Substitutions in a nanobody against a phage DNA ligase

The nanobody covers a mostly helical surface on a DNA ligase from an unclassified Caudoviricetes phage, where basic and polar side chains lie alongside hydrophobic ones. All structures and effects here are computed by comparing predicted interfaces, and none is measured.

Target sequence: MNLFSIAKKKQTEEIVQDDNSRKIYELINRRRRQMLIHSIIYYRLDANIIDDTTFNVWGRELLDLQTKYPEISKMVPMYEAFKNWDATTGYDLPMTNNHDIEVAKMLIKYEEVKNEK

Starting nanobody: QVQLVESGGGLVQAGGSLRLSCAASGFDSDDNLMWWYRQAPGKEREWVAAIFSDVGRTWYADSVKGRFTISRDNAKNTVYLQMNSLKPEDTAVYYCNVLDDVAGLGLNEYWGQGTQVTVSA

In silico complex, binder last:
Amino acid sequence: MNLFSIAKKKQTEEIVQDDNSRKIYELINRRRRQMLIHSIIYYRLDANIIDDTTFNVWGRELLDLQTKYPEISKMVPMYEAFKNWDATTGYDLPMTNNHDIEVAKMLIKYEEVKNEK
Amino acid sequence: QVQLVESGGGLVQAGGSLRLSCAASGFDSDDNLMWWYRQAPGKEREWVAAIFSDVGRTWYADSVKGRFTISRDNAKNTVYLQMNSLKPEDTAVYYCNVLDDVAGLGLNEYWGQGTQVTVSA
């Protein structure tokens, strides 16, 4: 772990120490992951496990959170990919990470297992 | 605060066995996907086994099928990887990963620090 990584981790910990800021940080992170993973499911794997309304509601919430809390938003992972997020589509998101693709595949399998009963 | 702590790594001769543990705490939900990943020097991190906590189904990478078993103790919030018939190519740092709130599609993801497994010829 280099000195830059240590300093960034410490700054994030200082910003999100209060309960409300930590909840906002975690929600932005969750919504960014949701937008990315479901976009991979849709565009890369030709599947869909959530309806369009759910995707759009989460995407709009992400836009609103990033607009209202810009300093927290800068500290959350994937800031560069989402700094221009406009709540339209995930088509331009960075969908090439092998781990993210494997997560997407496993979520499809999870939905299949749930539906076997 | 979510924490994942791996343990059980070590040095073992080919053909031997090890049991890895990943103790998880701080989750708000009981529907999660738990994985074991490994990363050998100079290679990309790869998944080896996965378990869904709420339905108990398991999956394995082809390279470990029949030799590795993933299991979970829900009372302890702990996931295990039983590794049998170990080969030198199993040498890697093994990481626990948890994807939380899978039924709600929450996708909060957490990584452990890793535990070294070294299999000597």

Residues are numbered sequentially along each chain, without an antibody numbering scheme. Each design is compared with the template, the best design up to that point. Substitutions are always in the nanobody.

1. The first design changes aspartate 31 to serine in CDR1, and leucine 105 to phenylalanine and glutamate 109 to aspartate in CDR3. Asp31 grazes target Tyr110, Leu105 lies against target His38, Ile49 and Ile50, and Glu109 engages target Arg33 and His99. The combination is expected to enhance affinity and becomes the template. Ser31 hydrogen-bonds to Tyr110, Phe105 trades Ile49 for target Trp58, and Asp109 keeps the Arg33 salt bridge. Aromatic packing may help, though no substitution is isolated.

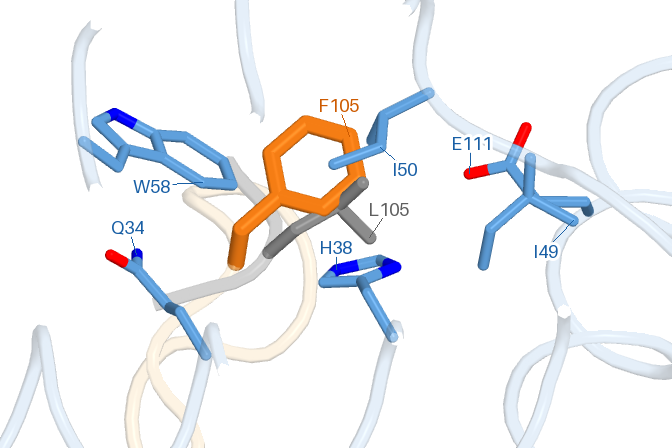
Leucine 105 to phenylalanine near target His38, Ile50 and Trp58, with the old side chain gray, the new one orange and target residues blue. Each close-up shows one of several predicted models, with close polar atoms joined by dashes; a bond that most other predictions lack is treated as absent in the text.

2. Leucine 107 to glutamate, asparagine 108 to arginine and aspartate 109 to glutamate alter CDR3 where it meets target Asn29, Arg30, Arg33, Gln34, Ile37, His99 and Leu107. The result is a poorer predicted binder. Glu107 forms a salt bridge with Arg33 but abandons the hydrophobic contacts, while Arg108 approaches the like-charged Arg30. Either could contribute.

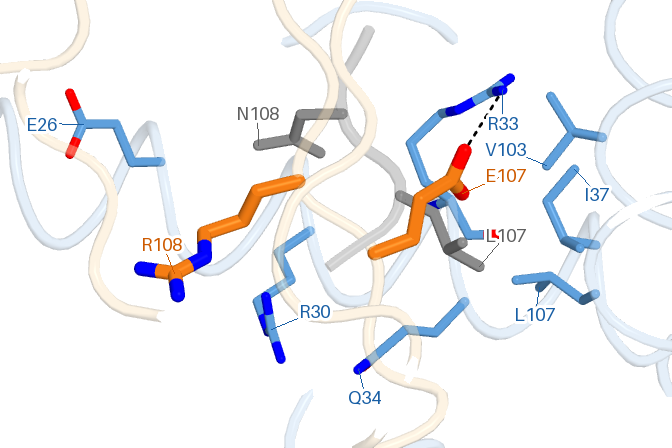
Leucine 107 to glutamate and asparagine 108 to arginine near target Arg30, Arg33 and Ile37.

3. Next come leucine 99 to valine, aspartate 100 to glycine and glycine 106 to asparagine in CDR3. Leu99 touches target Val103, Asp100 has no stable partner, and Gly106 skims target Arg30. This set is computed to be favorable and is carried forward. Asn106 rests on Arg30, and nanobody Trp35 and Asn97 gain contact with target His99. These gains may outweigh a looser fit at Val99 and the polar contacts lost elsewhere.

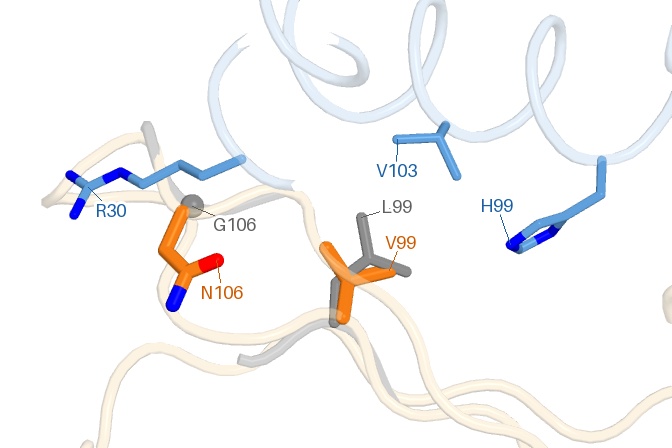
Leucine 99 to valine and glycine 106 to asparagine near target Arg30, His99 and Val103.

4. Leucine 107 to tyrosine replaces a CDR3 side chain nestled among target Gln34, Ile37 and Leu107. It is predicted to boost binding, and this design becomes the template. Tyrosine keeps those neighbors, adds packing against target Arg33 and His38, and hydrogen-bonds to His38. A broad ring with a polar tip appears to suit this partly hydrophobic site.

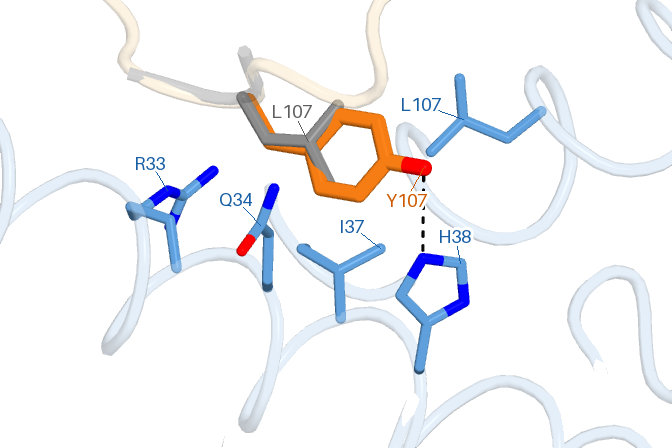
Leucine 107 to tyrosine among target Arg33, Gln34, Ile37, His38 and Leu107.

5. Valine 102 to leucine enlarges a CDR3 residue touching target Leu107 and Tyr110. The substitution is predicted to be neutral and is not kept. Leucine meets the same partners, so its extra carbon seems to add little.

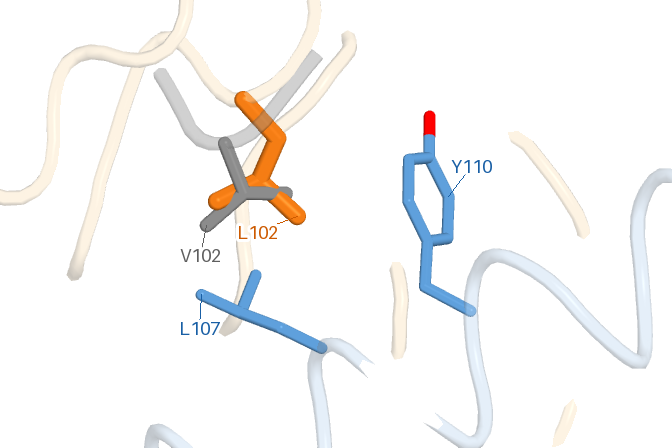
Valine 102 to leucine beside target Leu107 and Tyr110.

6. This design combines leucine 33 to valine in CDR1 with asparagine 97 to glutamine and tyrosine 107 to threonine in CDR3. Leu33 covers target Val103 and Met106, Asn97 bonds to target His99, and Tyr107 fills the site by target His38. Affinity is expected to be greatly reduced. The model cannot place the nanobody reliably, so contacts offer no explanation.

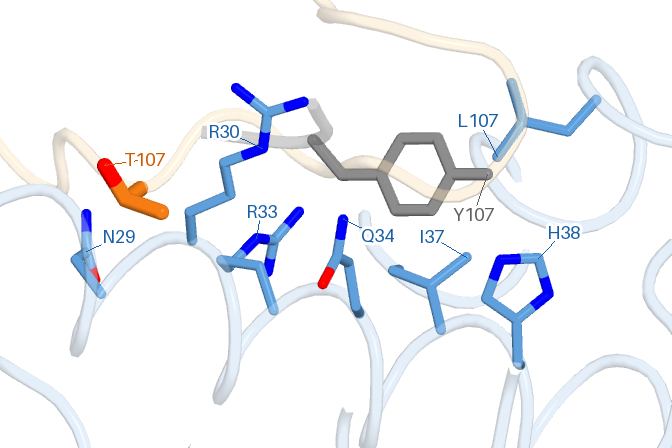
Tyrosine 107 to threonine, overlaid on the template's pose, near target Gln34, Ile37 and His38.

7. Asparagine 97 to tyrosine, tyrosine 107 to methionine and asparagine 108 to phenylalanine replace CDR3 residues that hydrogen-bond to target His99, His38 and Asn29, respectively. The trio is computed to be strongly unfavorable. Tyr97 still bonds to His99, but the nanobody shifts and the His38 and Asn29 bonds disappear. The added bulk may be hard to accommodate.

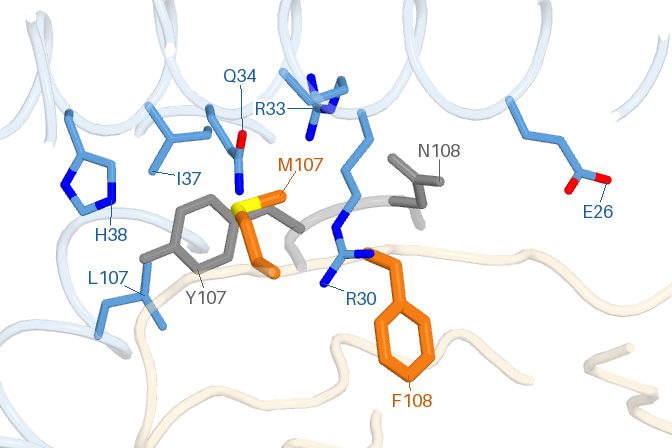
Tyrosine 107 to methionine and asparagine 108 to phenylalanine near target Arg30, Gln34 and His38.

8. Also in CDR3 are valine 102 to phenylalanine, asparagine 106 to glycine and aspartate 109 to asparagine. The original residues contact target Leu107 and Tyr110, Arg30, and Arg33, respectively. This is a much poorer predicted binder. Phe102 additionally reaches target Met106, but Gly106 only brushes Arg30 and the uncharged Asn109 forfeits the Arg33 salt bridge, a plausible part of the cost.

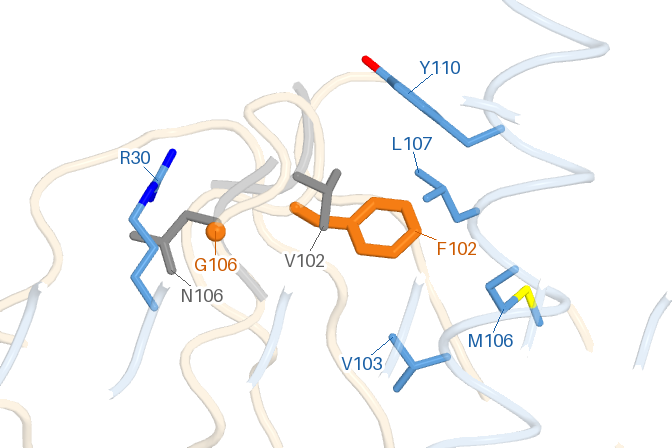
Valine 102 to phenylalanine and asparagine 106 to glycine near target Arg30, Met106 and Tyr110.

9. Phenylalanine 52 to glutamine in CDR2 accompanies phenylalanine 105 to valine and asparagine 106 to tryptophan in CDR3. Phe52 lies on target Met106 and Tyr110, Phe105 on target Ile50 and Trp58, and Asn106 on target Arg30. The set is predicted to be highly deleterious. No dependable binding geometry emerges, leaving the cause unresolved.

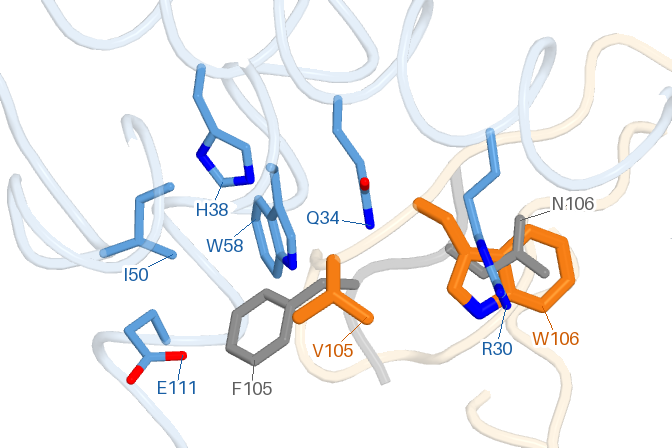
Phenylalanine 105 to valine and asparagine 106 to tryptophan near target Arg30, Ile50 and Trp58.

10. Tryptophan 35 to lysine in CDR1 joins phenylalanine 52 to isoleucine and valine 55 to alanine in CDR2. Trp35 spans target His99, Glu102, Val103 and Met106, Phe52 bridges Met106 and Tyr110, and Val55 touches target Val113. Together they are predicted to diminish binding sharply. Lys35 retains only Met106, while Ile52 and Ala55 meet only Tyr110. Losing broad aromatic coverage of this helix is a likely reason.

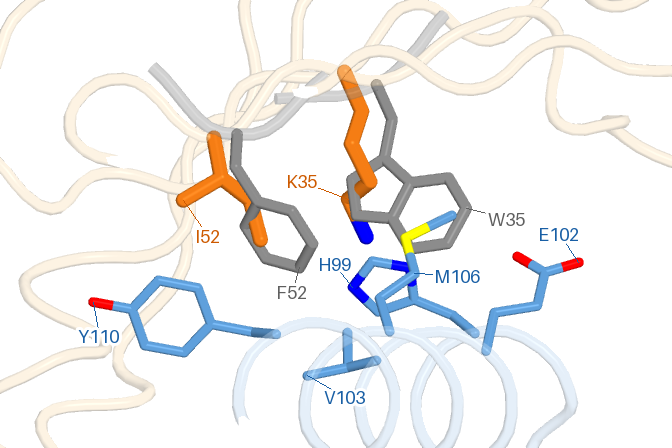
Tryptophan 35 to lysine and phenylalanine 52 to isoleucine near target His99, Met106 and Tyr110.

11. Leucine 33 to asparagine alters the CDR1 contact with target Val103 and Met106. It is expected to reduce affinity. Asparagine finds no lasting partner, and nanobody Trp35 and Asn97 lose target His99. A polar amide probably cannot replace leucine on this greasy patch.

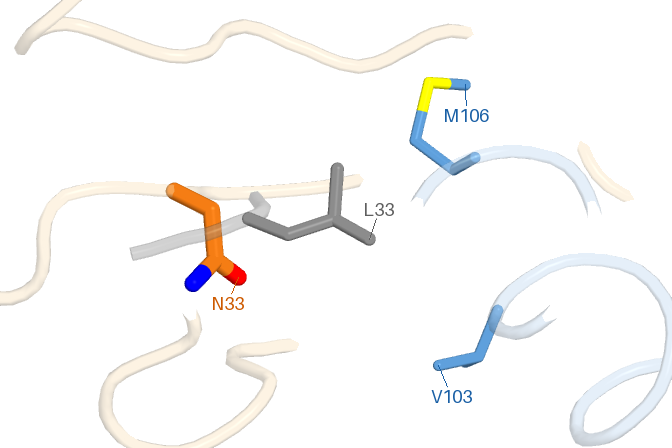
Leucine 33 to asparagine beside target Val103 and Met106.

12. Phenylalanine 105 to leucine, tyrosine 107 to leucine and aspartate 109 to glutamate restore starting residues in CDR3. The template residues contact target Ile50 and Trp58, the His38 site, and Arg33, respectively. The reversion is computed to be very unfavorable. Leu105 loses Ile50 and Leu107 loses His38, which may weaken the fit. Glu109 keeps the salt bridge and adds contact with target His99.

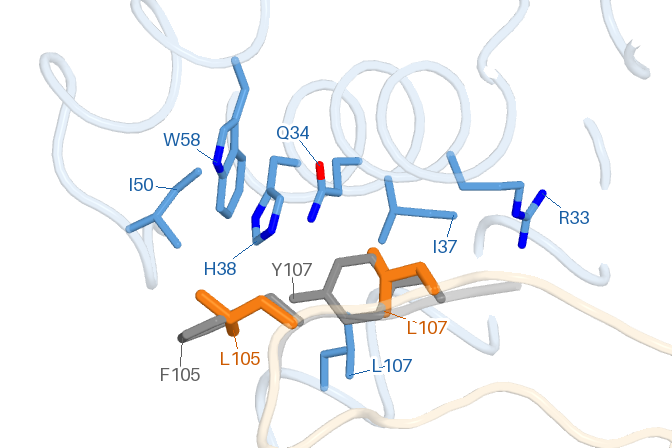
Tyrosine 107 to leucine and phenylalanine 105 to leucine near target His38, Ile50 and Trp58.

13. Valine 55 to threonine introduces a hydroxyl where CDR2 meets target Val113. Predicted binding is essentially unchanged, and the template stays. Threonine makes only glancing contact, suggesting that this packing matters little.

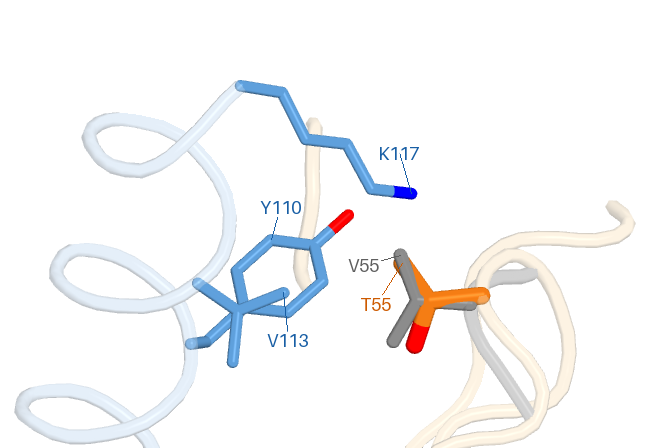
Valine 55 to threonine near target Tyr110 and Val113.

14. Phenylalanine 52 to asparagine in CDR2 is combined with tyrosine 107 to phenylalanine and aspartate 109 to glutamate in CDR3. Phe52 covers target Met106 and Tyr110, Tyr107 bonds to target His38, and Asp109 pairs with target Arg33. The design is a far poorer predicted binder. The nanobody shifts, Asn52 releases Met106, and Phe107 lacks the hydroxyl that bonds to His38. Both losses could matter, but their shares are unknown.

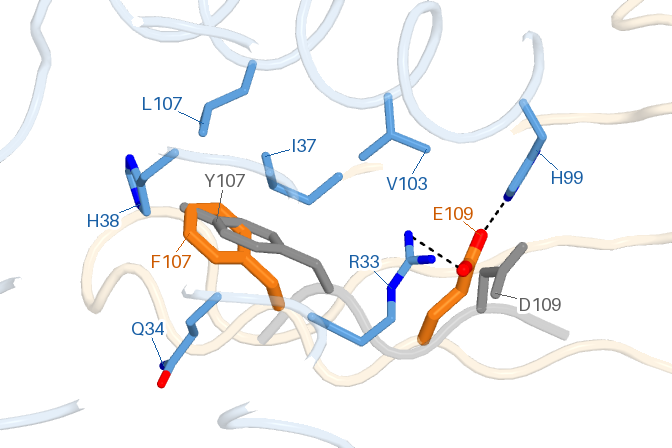
Tyrosine 107 to phenylalanine and aspartate 109 to glutamate near target Arg33, His38 and His99.

15. Asparagine 108 to threonine replaces a CDR3 residue hydrogen-bonded to target Asn29 and the Arg30 backbone. The effect is predicted to be neutral, and the substitution is set aside. Threonine scarcely reaches either residue, so those bonds appear dispensable.

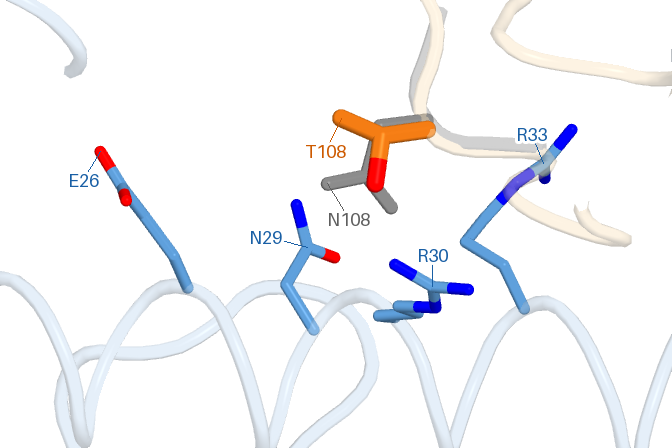
Asparagine 108 to threonine near target Asn29, Arg30 and Arg33.

16. Phenylalanine 105 to glycine, tyrosine 107 to leucine and asparagine 108 to aspartate alter CDR3 contacts with target Ile50 and Trp58, His38, and Asn29 and Arg30, respectively. Affinity is expected to stay about level, and the template is retained. Both rings are gone, but Gly105 keeps the backbone bond to target Gln34 and Asp108 forms a salt bridge with Arg30. That charge pair may compensate, although it is not tested alone.

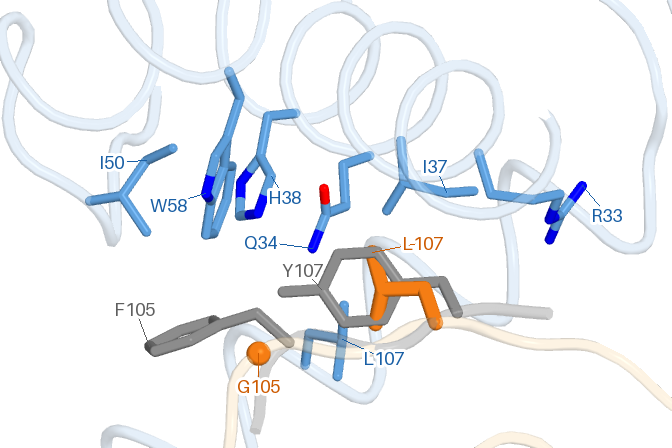
Tyrosine 107 to leucine and phenylalanine 105 to glycine near target Gln34, His38 and Trp58.

17. Tyrosine 107 to arginine replaces the CDR3 ring held by target Arg33, Gln34, Ile37, His38 and Leu107. It is predicted to diminish binding greatly. Arginine leaves that site and lies against target Arg30, which loses contact with nanobody Gly104 and Asn106. Lost packing and charge repulsion probably both contribute.

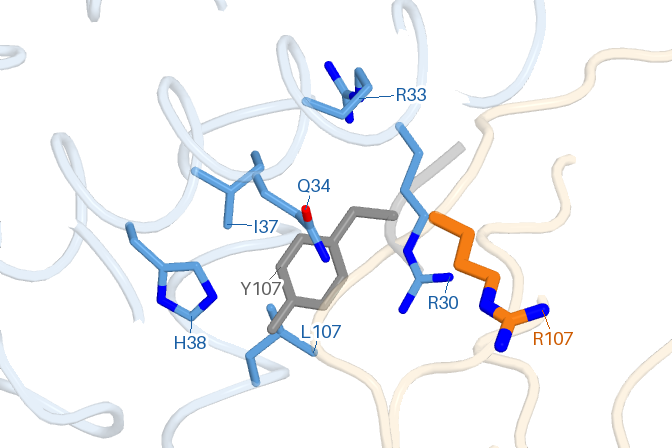
Tyrosine 107 to arginine near target Arg30, Arg33 and His38.

18. Leucine 33 to methionine, tryptophan 59 to methionine and valine 102 to isoleucine touch each CDR in turn. Leu33 meets target Val103 and Met106, Trp59 meets target Met106 and Lys109, and Val102 meets target Leu107 and Tyr110. The set is computed to make little difference and is not adopted. The replacements keep those partners, and Met33 adds Leu107, suggesting some latitude among hydrophobic side chains.

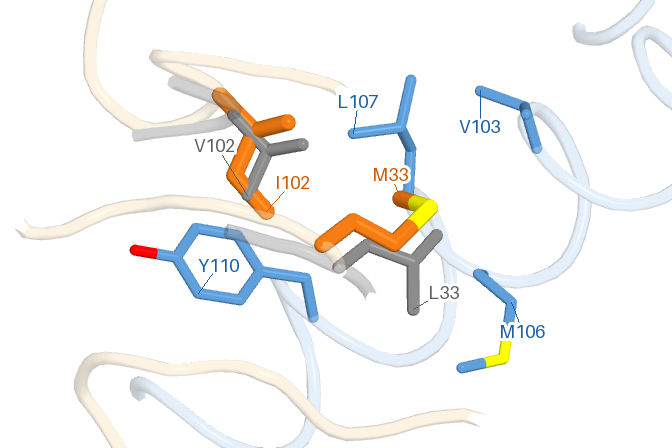
Leucine 33 to methionine and valine 102 to isoleucine near target Val103, Met106, Leu107 and Tyr110.

The best design overall is design 4, a far better predicted binder than the start, with a confidently modelled interface. It carries Ser31, Val99, Gly100, Phe105, Asn106, Tyr107 and Asp109.

Final sequence: QVQLVESGGGLVQAGGSLRLSCAASGFDSDSNLMWWYRQAPGKEREWVAAIFSDVGRTWYADSVKGRFTISRDNAKNTVYLQMNSLKPEDTAVYYCNVVGDVAGFNYNDYWGQGTQVTVSA

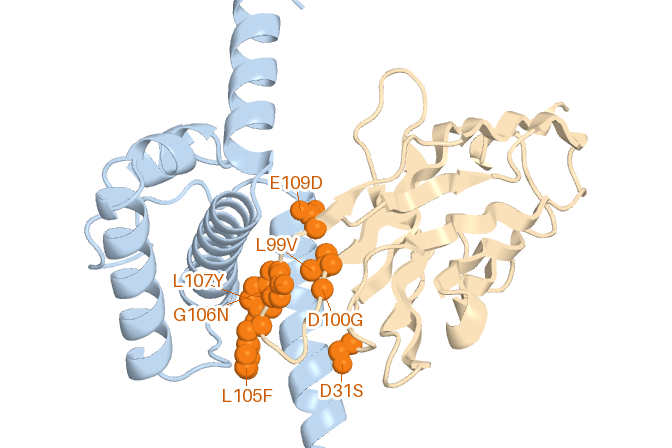
The final complex, with the target pale blue, the nanobody pale orange and side chains that differ from the start as orange spheres.

The predictions favor hydrophobic coverage of the target helix bearing Val103, Met106 and Tyr110. Nanobody position 33 should stay nonpolar, and aromatic residues at 35 and 52 look worth keeping, though they are only replaced in combinations. Positions 55 and 108 tolerate threonine, and 102 accepts similar aliphatic side chains.

In CDR3, the clearest predicted preference is tyrosine at 107, packing against target Ile37 and Leu107 while hydrogen-bonding to His38. The evidence is less direct for phenylalanine at 105, against target Ile50 and Trp58, and aspartate at 109, paired with target Arg33. The predictions argue against a charged residue at 107, positive charge near target Arg30, and polar replacements over the hydrophobic patch around target Met106.